Designing a minibinder against a DUF1330 protein from Zhongshania

An asparagine stands out on the helical part of this site, offering an amide that can both donate and accept hydrogen bonds. Around it lie glutamates, a glycine and an alanine, with leucine-bearing strands nearby. The target is a DUF1330 domain-containing protein from Zhongshania, possibly just one domain of it, and the binder was a helical chain of 94 residues. Every structure and binding outcome here was computed, with nothing measured experimentally.

Target sequence: MPFTSKEIDALISELGLHDSGNLSPTASQIRSLLAEDLGGPLQFVNFLAFHDVAQYKNSDDSTMVSGEEAYNRYGAVAIQHVTEGGGTLFALNTVEQTLIGADDEWQQIIIVQYPNVDVFINMLRSPSYHAALHHRNAGLKATKLIVTRPLLV

Starting binder: MSPRQRFLSTIAEMFEYVKNDDDDDDDDDEEEELAALRSLMRLLIPFLQRFGNNGDDDDEELIEILKEALEDKDADAEEVIELIEEVLEELQRR

Predicted structure:
């Protein structure tokens, strides 16, 4: 179901997107995602690298955890939204090595299948997702999220 | 650490967060907690189906227990927590 330009503008404002850092989508990336109806299913391919120790901005929590554990706190919330929306955790892969190309920093690749982009957007808009987002940001040293459409699964 | 053990560790960390994040004592927290717990059970089933082919009937039994628990609309969060604890303990013994 395509989003109107007004709906996209409102979403960008609601989510606080404009020229965000490298851990969240930019306003331009969200606008491009929503400009056409991509249909479904879609596979969102997450490339993840974690801090050794989670980097919480407000250091109020005296308990130190690894970046991966902090990310998993967020993951517990994200997986709820994924499964309730009819999506699935298609793959959870640990990276063993880069075989071709320059060395990269990726430690884990997670593929989430969504039936459509609305499920992903509804997750981003949920209060529980917003409340958990700081765990994700504390855990991740780097990430890419690549939207794909399966040709064969 | 094996891929099996790494997946179990990930699920255990999610489970501990969900189980122990009852700190603001809202009325509605049990519904969200139960939904999160059921989502974790839904992850365990394909994990067992993909990694449980050692000819071990115990893995098929765990799959059926999880499926029956997901069909039980009346189970509360404590019952689901106890089940997940038992499943994770059994998988970690192997």
């Amino acid at each position: 179901m395509p989003f109107t330009s007004k709906e996209i503008d409102a979403l960008i404002s609601e989510l606080g997107l404009h020229d965000s850092g490298n851990l969240s989508p930019t306003a331009s990336q969200i606008r491009s995602l929503l400009a056409e109806d991509l249909g479904g299913p879609l596979q969102f391919v997450n490339f993840l690298a974690f801090h050794d120790v989670a980097q919480y901005k407000n250091s109020d929590d005296s308990t130190m955890v690894s970046g991966e554990e902090a990310y998993n706190r967020y993951g517990a919330v994200a997986i709820q939204h994924v499964t309730e929306g009819g999506g699935t955790l298609f793959a959870l892969n640990t990276v063993e090595q880069t075989l071709i190309g320059a060395d990269d920093e990726w430690q884990q690749i997670i593929i989430v299948q969504y039936p459509n982009v609305d499920v992903f957007i509804n997750m981003l808009r949920s209060p529980s997702y917003h409340a958990a987002l700081h765990h994700r940001n504390a855990g991740l040293k780097a990430t890419k999220l690549i939207v794909t459409r399966p040709l064969l699964v | 650490m094996s891929p099996r053990q790494r997946f179990l560790s990930t699920i255990a960390e999610m489970f501990e967060y969900v189980k122990n994040d009852d700190d603001d004592d809202d009325d509605d927290d049990e519904e969200e907690e139960l939904a999160a717990l059921r989502s974790l059970m839904r992850l365990l089933i394909p994990f067992l189906q993909r990694f449980g082919n050692n000819g071990d009937d115990d893995d098929e039994e765990l799959i059926e227990i999880l499926k029956e628990a997901l069909e039980d609309k009346d189970a509360d969060a404590e019952e689901v927590i106890e089940l997940i604890e038992e499943v994770l303990e059994e998988l970690q013994r192997r």

The binder's first helix initially presented Arg6, Phe7, Glu13, Met14 and Tyr17 to the target, and its second presented Ala35, Ser39, Leu43 and Arg50. All mutations were in the binder. Each design was compared with its parent, meaning the best sequence up to that point.

1. M14S with Y17L was predicted to weaken binding. In the parent, Met14 lay across the target's Asn72, Gly75 and Ala76, while Tyr17 rested against Arg73 and His135 and hydrogen-bonded to the histidine. The mutant could not be placed reliably. Shrinking both side chains probably removed useful surface, and both mutations were dropped.

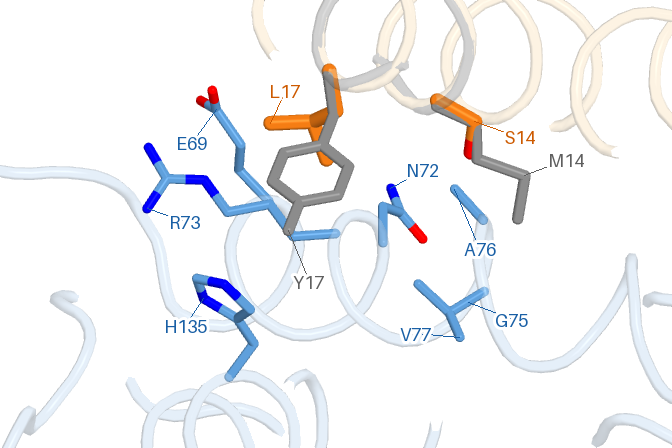
M14S and Y17L, laid onto the parent's pose near Asn72, Arg73, Ala76 and His135, with old side chains gray, new ones orange and target residues blue. Each close-up shows one of several predicted models, with close polar atoms joined by dashes; some don't hold up in repeat predictions, and the text doesn't count them.

2. With A35E and R50Y, the modelled interface deteriorated. Ala35 had touched the target's Gln80, and Arg50 had hydrogen-bonded to the backbone of its Phe90. No dependable binding mode emerged, so crowding at 35 and loss of the arginine were both possible causes. The parent stayed.

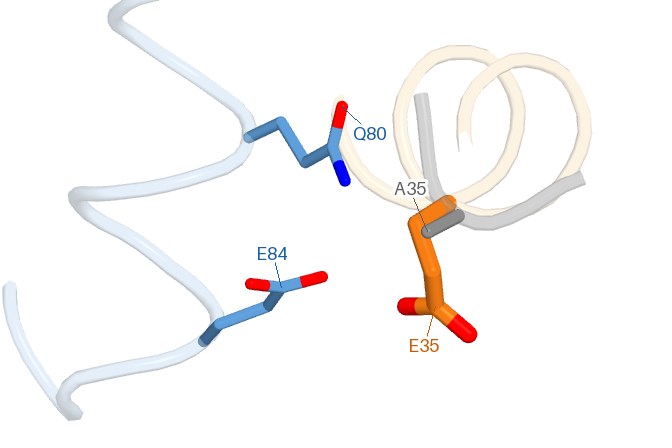
A35E beside the target's Gln80 and Glu84.

3. T10M left predicted binding about the same. Thr10 only grazed the target's Glu68, Asn72 and Leu92, whereas methionine settled against Asn72 and Leu92. The fuller contact brought no evident benefit, and threonine was retained.

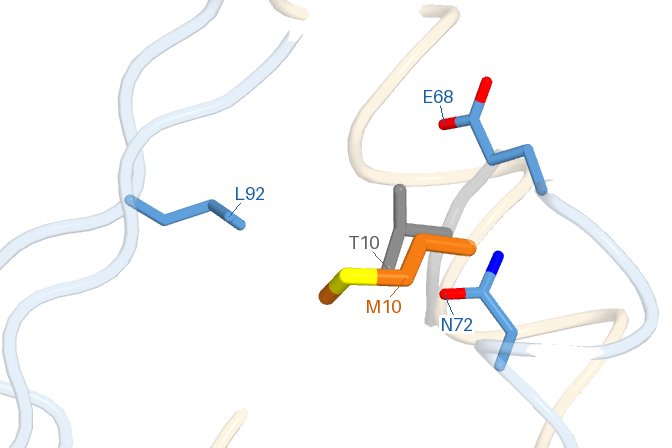
T10M with the target's Glu68, Asn72 and Leu92.

4. S39A made no appreciable difference to the modelled interface. Ser39 had touched the target's Ile79 and Gln80 and hydrogen-bonded to Thr83, while alanine kept only the Ile79 contact. The hydroxyl therefore seemed dispensable, though the mutation was not adopted.

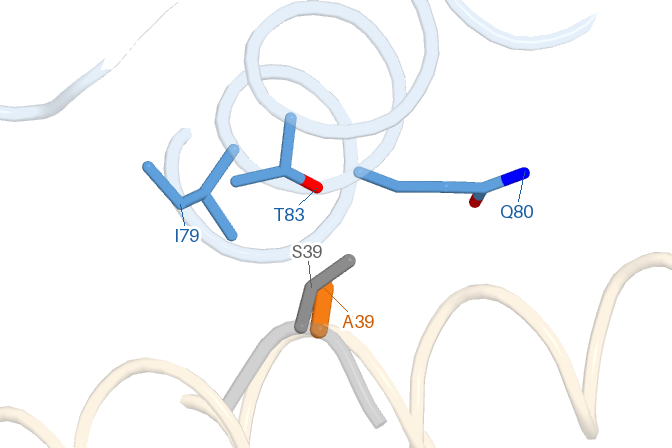
S39A near the target's Ile79, Gln80 and Thr83.

5. E13D was predicted to improve binding. Both acids hydrogen-bonded to the target's Asn72 and sat against Glu69 despite the shared negative charge. Aspartate, shorter by a methylene, also nestled against Asn72, which suggested a snugger fit with less flexibility to lose. This became the parent.

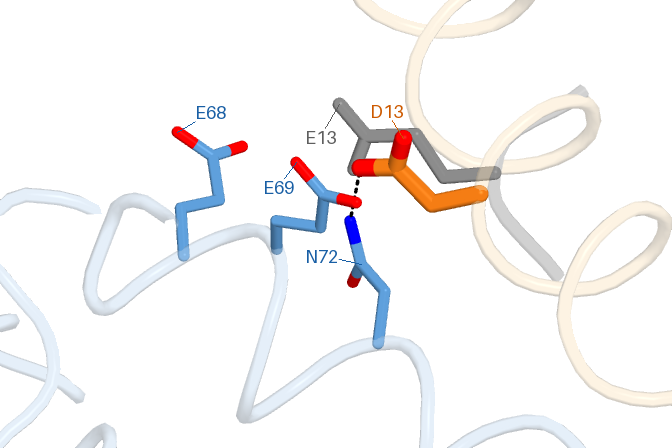
E13D among the target's Glu68, Glu69 and Asn72.

6. Combining R6A and Y17F left predicted binding essentially unchanged. In this parent, Arg6 formed a salt bridge with the target's Glu68 and leaned on Thr94, which alanine only brushed. Phe17 preserved tyrosine's contacts with Arg73 and His135. Neither the salt bridge nor the hydroxyl looked essential, but the pair was not kept.

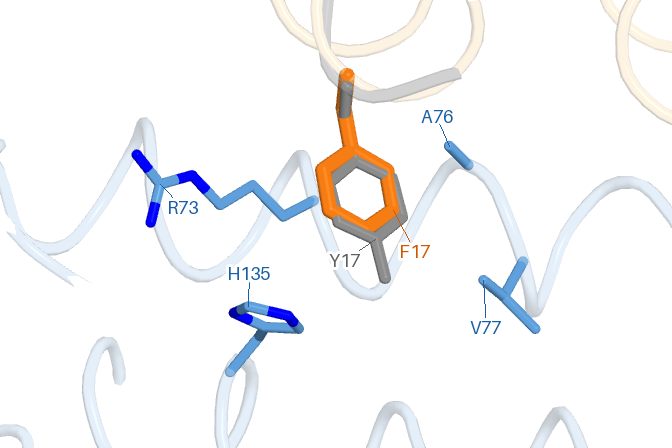
Y17F with the target's Arg73, Ala76, Val77 and His135.

7. D13K was predicted to impair binding severely. Lysine might have been expected to complement the target's Glu69, yet the design had no trustworthy placement. A long, positive side chain was probably a poor substitute for aspartate's close hydrogen bond to Asn72. Asp13 stayed.

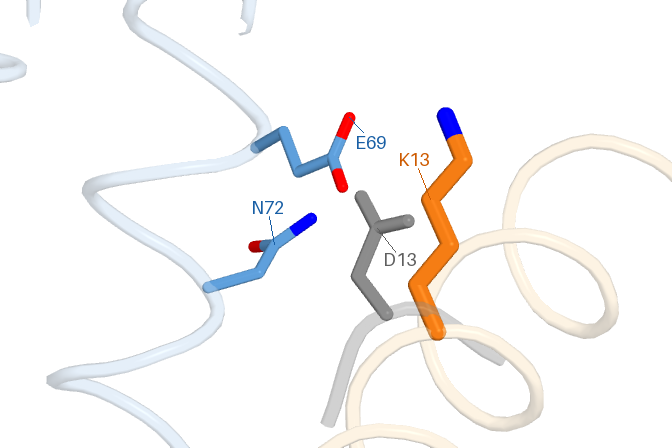
D13K beside the target's Glu69 and Asn72.

8. The modelled interface deteriorated sharply with F7D and Y17V. Phe7 had lain against the target's Leu92, and Tyr17 against Arg73 and His135, but the mutant's position was uncertain. Putting a charge beside leucine and removing the ring at 17 could each have been costly. Both were discarded.

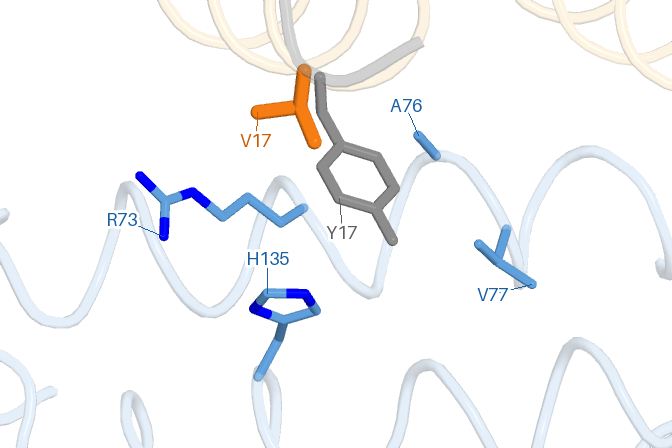
Y17V, laid onto the parent's pose, with the target's Arg73, Ala76, Val77 and His135.

9. Y17E plus A35N was predicted to weaken binding. Glutamate could in principle pair with the target's Arg73, but it lacks the flat ring that had met Arg73 and His135. Asparagine meanwhile added bulk where Ala35 touched Gln80. With no reliable complex to separate these possibilities, the parent stood.

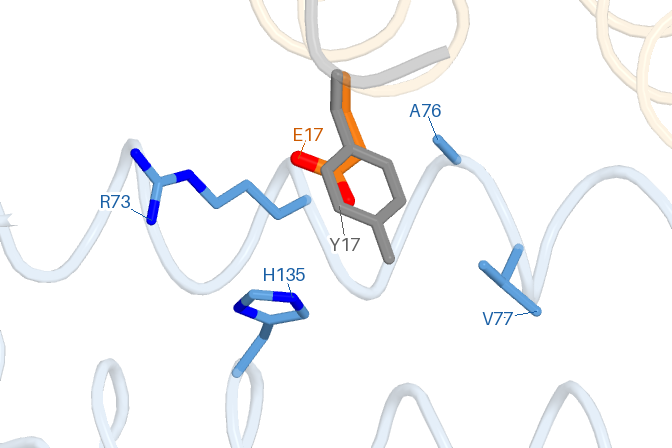
Y17E near the target's Arg73, Val77 and His135.

10. D13T together with Y17F was predicted to impair binding. The design did not dock convincingly and was set aside. Since Phe17 had kept its contacts in design 6, suspicion fell on threonine, whose branched side chain may not reproduce aspartate's fit against the target's Glu69 and Asn72.

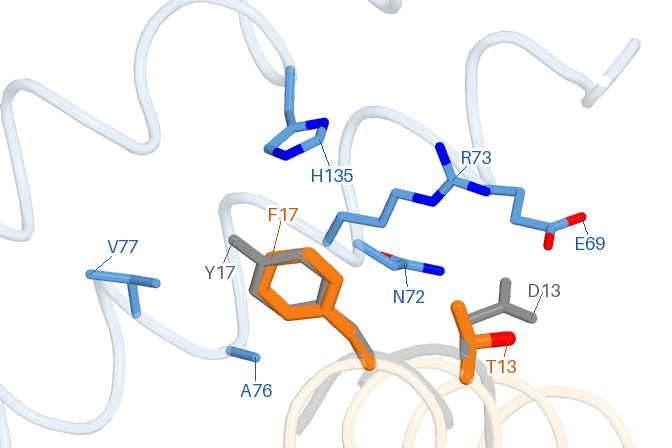
D13T and Y17F with the target's Glu69, Asn72, Arg73 and His135.

11. After T10Q and A35H, the modelled interface deteriorated. The parent's Thr10 had skimmed the target's Glu68, Asn72 and Leu92, and Ala35 had met Gln80. The mutant's placement was unclear, and it was dropped. Every replacement of Ala35 had now accompanied a setback, hinting at limited room, although none was tested alone.

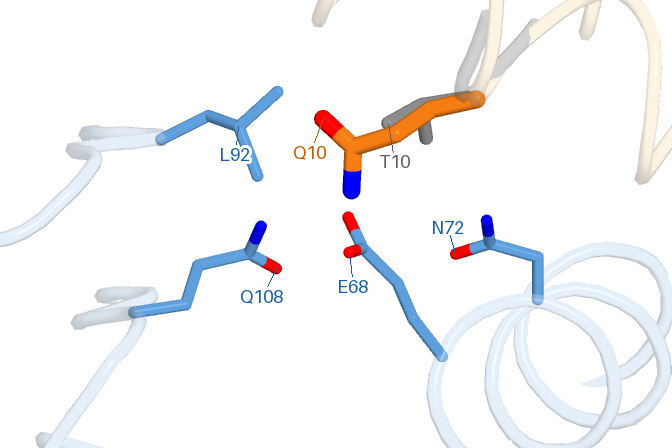
T10Q near the target's Glu68, Asn72, Leu92 and Gln108.

12. F7L with P46Q was predicted to strengthen binding. Leu7 made only glancing contact with the target's Leu92, less than phenylalanine had, and neither residue at 46 consistently reached the target. The binder's Ser39 gained contact with Ile79, while Leu43 lost Ile79 and Leu89. These contacts did not explain the gain, though removing a proline may have steadied the second helix. Both mutations were carried forward.

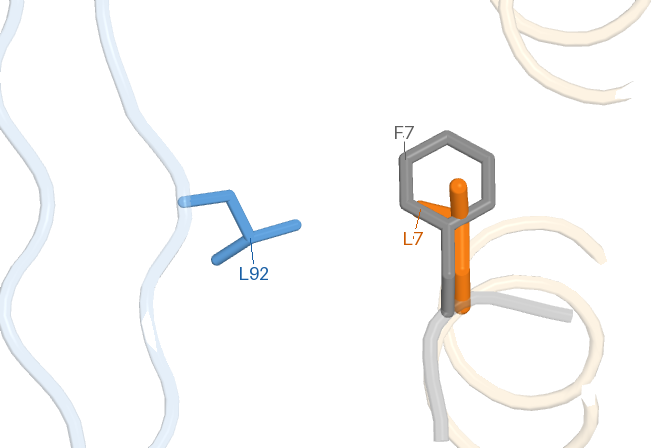
F7L beside the target's Leu92.

13. The modelled interface improved with T10I and A36Y. Ile10 sat against the target's Asn72 and Leu92, where threonine had made little contact. Tyr36 kept alanine's contact with Gln80 and extended to Val77, while the binder's Ser39 shifted from Ile79 to Gln80. Added nonpolar coverage plausibly helped, but Met10 had made similar contacts without benefit, and neither mutation was isolated. This was the new parent.

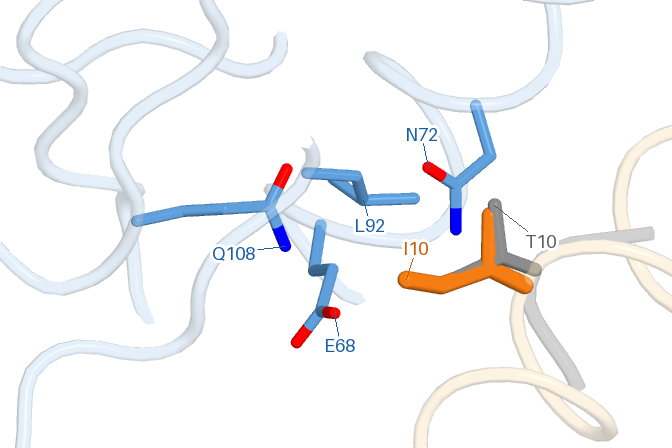
T10I with the target's Glu68, Asn72, Leu92 and Gln108.

14. D13E, restoring the original residue, was predicted to weaken binding greatly. Glutamate still hydrogen-bonded to the target's Asn72 and touched Glu69, but lost the close packing against Asn72. The binder's Arg6 also traded its Thr94 contact for a Glu68 salt bridge. As in design 5, side-chain length seemed to matter, and aspartate was retained.

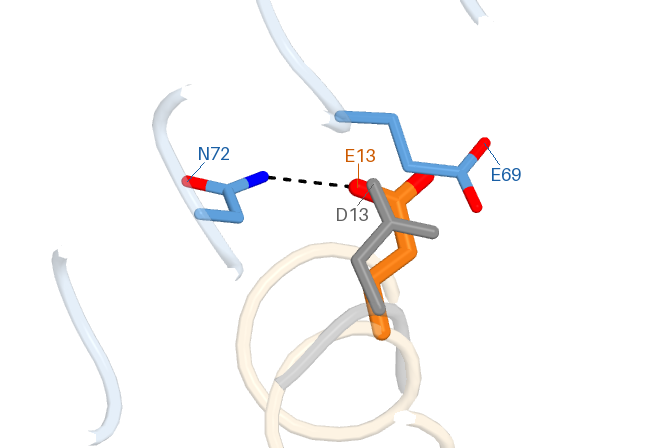
D13E next to the target's Glu69 and Asn72.

15. V18I and S39H together were predicted to impair binding. Ile18 pressed against the target's Ala76, which valine had scarcely reached. His39 kept serine's Gln80 contact, added a hydrogen bond to it and touched Thr83. The richer contacts did not account for the decline, and the parent was kept.

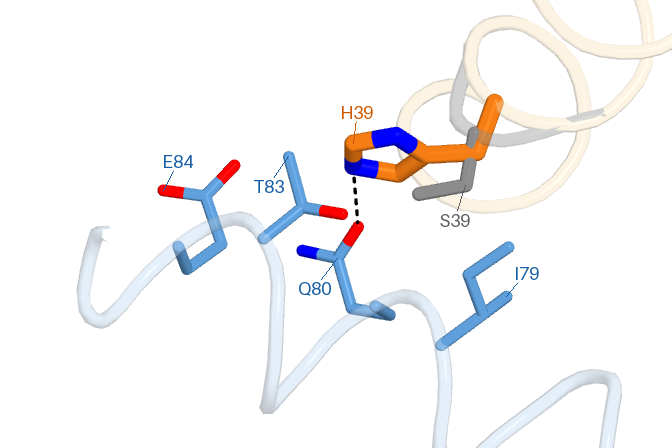
S39H among the target's Ile79, Gln80, Thr83 and Glu84.

16. With D13E and M14S, the modelled interface deteriorated badly. No credible arrangement was found, and the pair was rejected. Serine is too short to cover the target's Asn72, Gly75 and Ala76 as methionine had, but D13E was already very damaging alone, so the cost of M14S remained unknown.

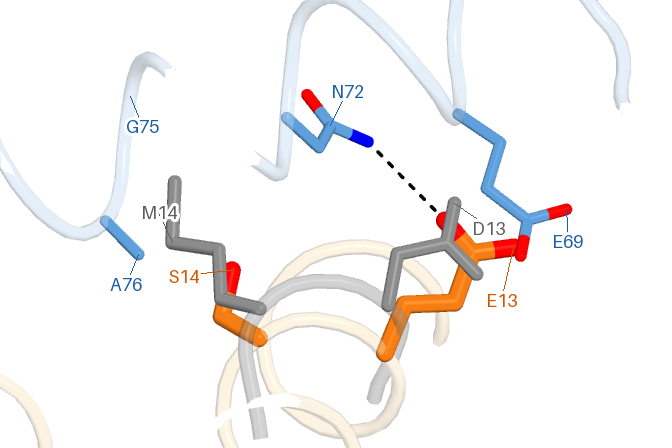
D13E and M14S with the target's Glu69, Asn72, Gly75 and Ala76.

17. D13N was predicted to weaken binding. Asparagine retained the contacts with the target's Glu69 and Asn72, including the hydrogen bond, and removed the negative charge beside Glu69. The contacts alone offered no explanation, though a carboxylate may accept Asn72's hydrogen bond more strongly than an amide does. Asp13 remained.

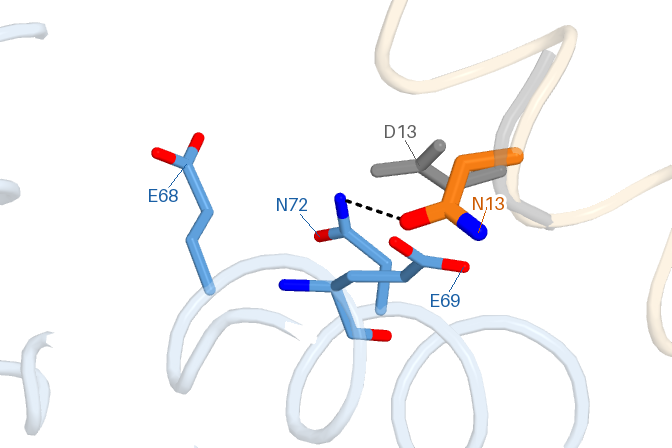
D13N with the target's Glu68, Glu69 and Asn72.

18. S9K with Y17F was predicted to improve binding. Neither serine nor lysine at 9 held a lasting contact with the target. Phe17 stayed against Arg73 and His135 while giving up tyrosine's hydrogen bond to His135. Lysine might have favored the helix or complemented the acidic target, but the source of the gain was unresolved. Both mutations were kept.

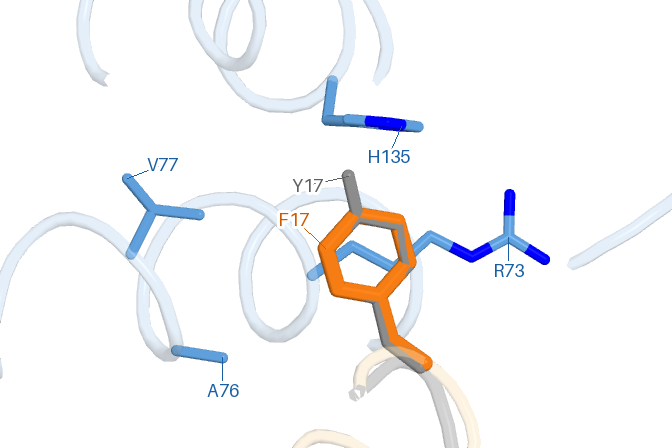
Y17F against the target's Arg73, Ala76, Val77 and His135.

Design 18 was the best overall, carrying F7L, S9K, T10I, E13D, Y17F, A36Y and P46Q. Its interface was modelled with confidence, and its predicted binding was far better than that of the starting binder.

Final binder: MSPRQRLLKIIADMFEFVKNDDDDDDDDDEEEELAYLRSLMRLLIQFLQRFGNNGDDDDEELIEILKEALEDKDADAEEVIELIEEVLEELQRR

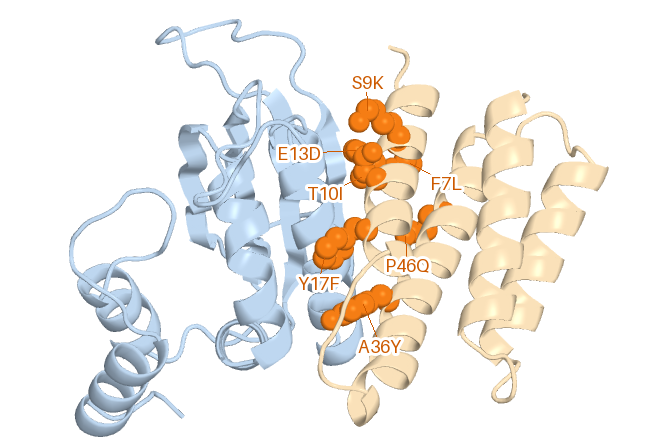
The final complex, with the target pale blue, the binder pale orange and side chains that differ from the start as orange spheres.

The predictions most clearly favored aspartate at binder position 13, fitted against the target's Asn72 despite the nearby Glu69. Glutamate, lysine and asparagine each did worse as single mutations. At 17 they favored an aromatic ring against Arg73 and His135, with the hydroxyl optional. Met14 covered Asn72, Gly75 and Ala76, and Ile10 bridged Asn72 and Leu92, although the evidence for these positions came mostly from paired mutations. Arg6 touched Thr94 but appeared replaceable.

On the second helix, the preferred model had Tyr36 over the target's Val77 and Gln80, small residues at 35 and 39 beside Gln80, and Leu43 against Ile79. Replacing Pro46 also accompanied a predicted gain. Designs that shrank Met14, removed the ring at 17 or enlarged 35 or 39 all fared worse, though always with a second mutation present. Overall, the predictions favored a short acid at Asn72 flanked by nonpolar side chains, and did not reliably reward extra hydrogen bonds or an opposite charge near Glu69.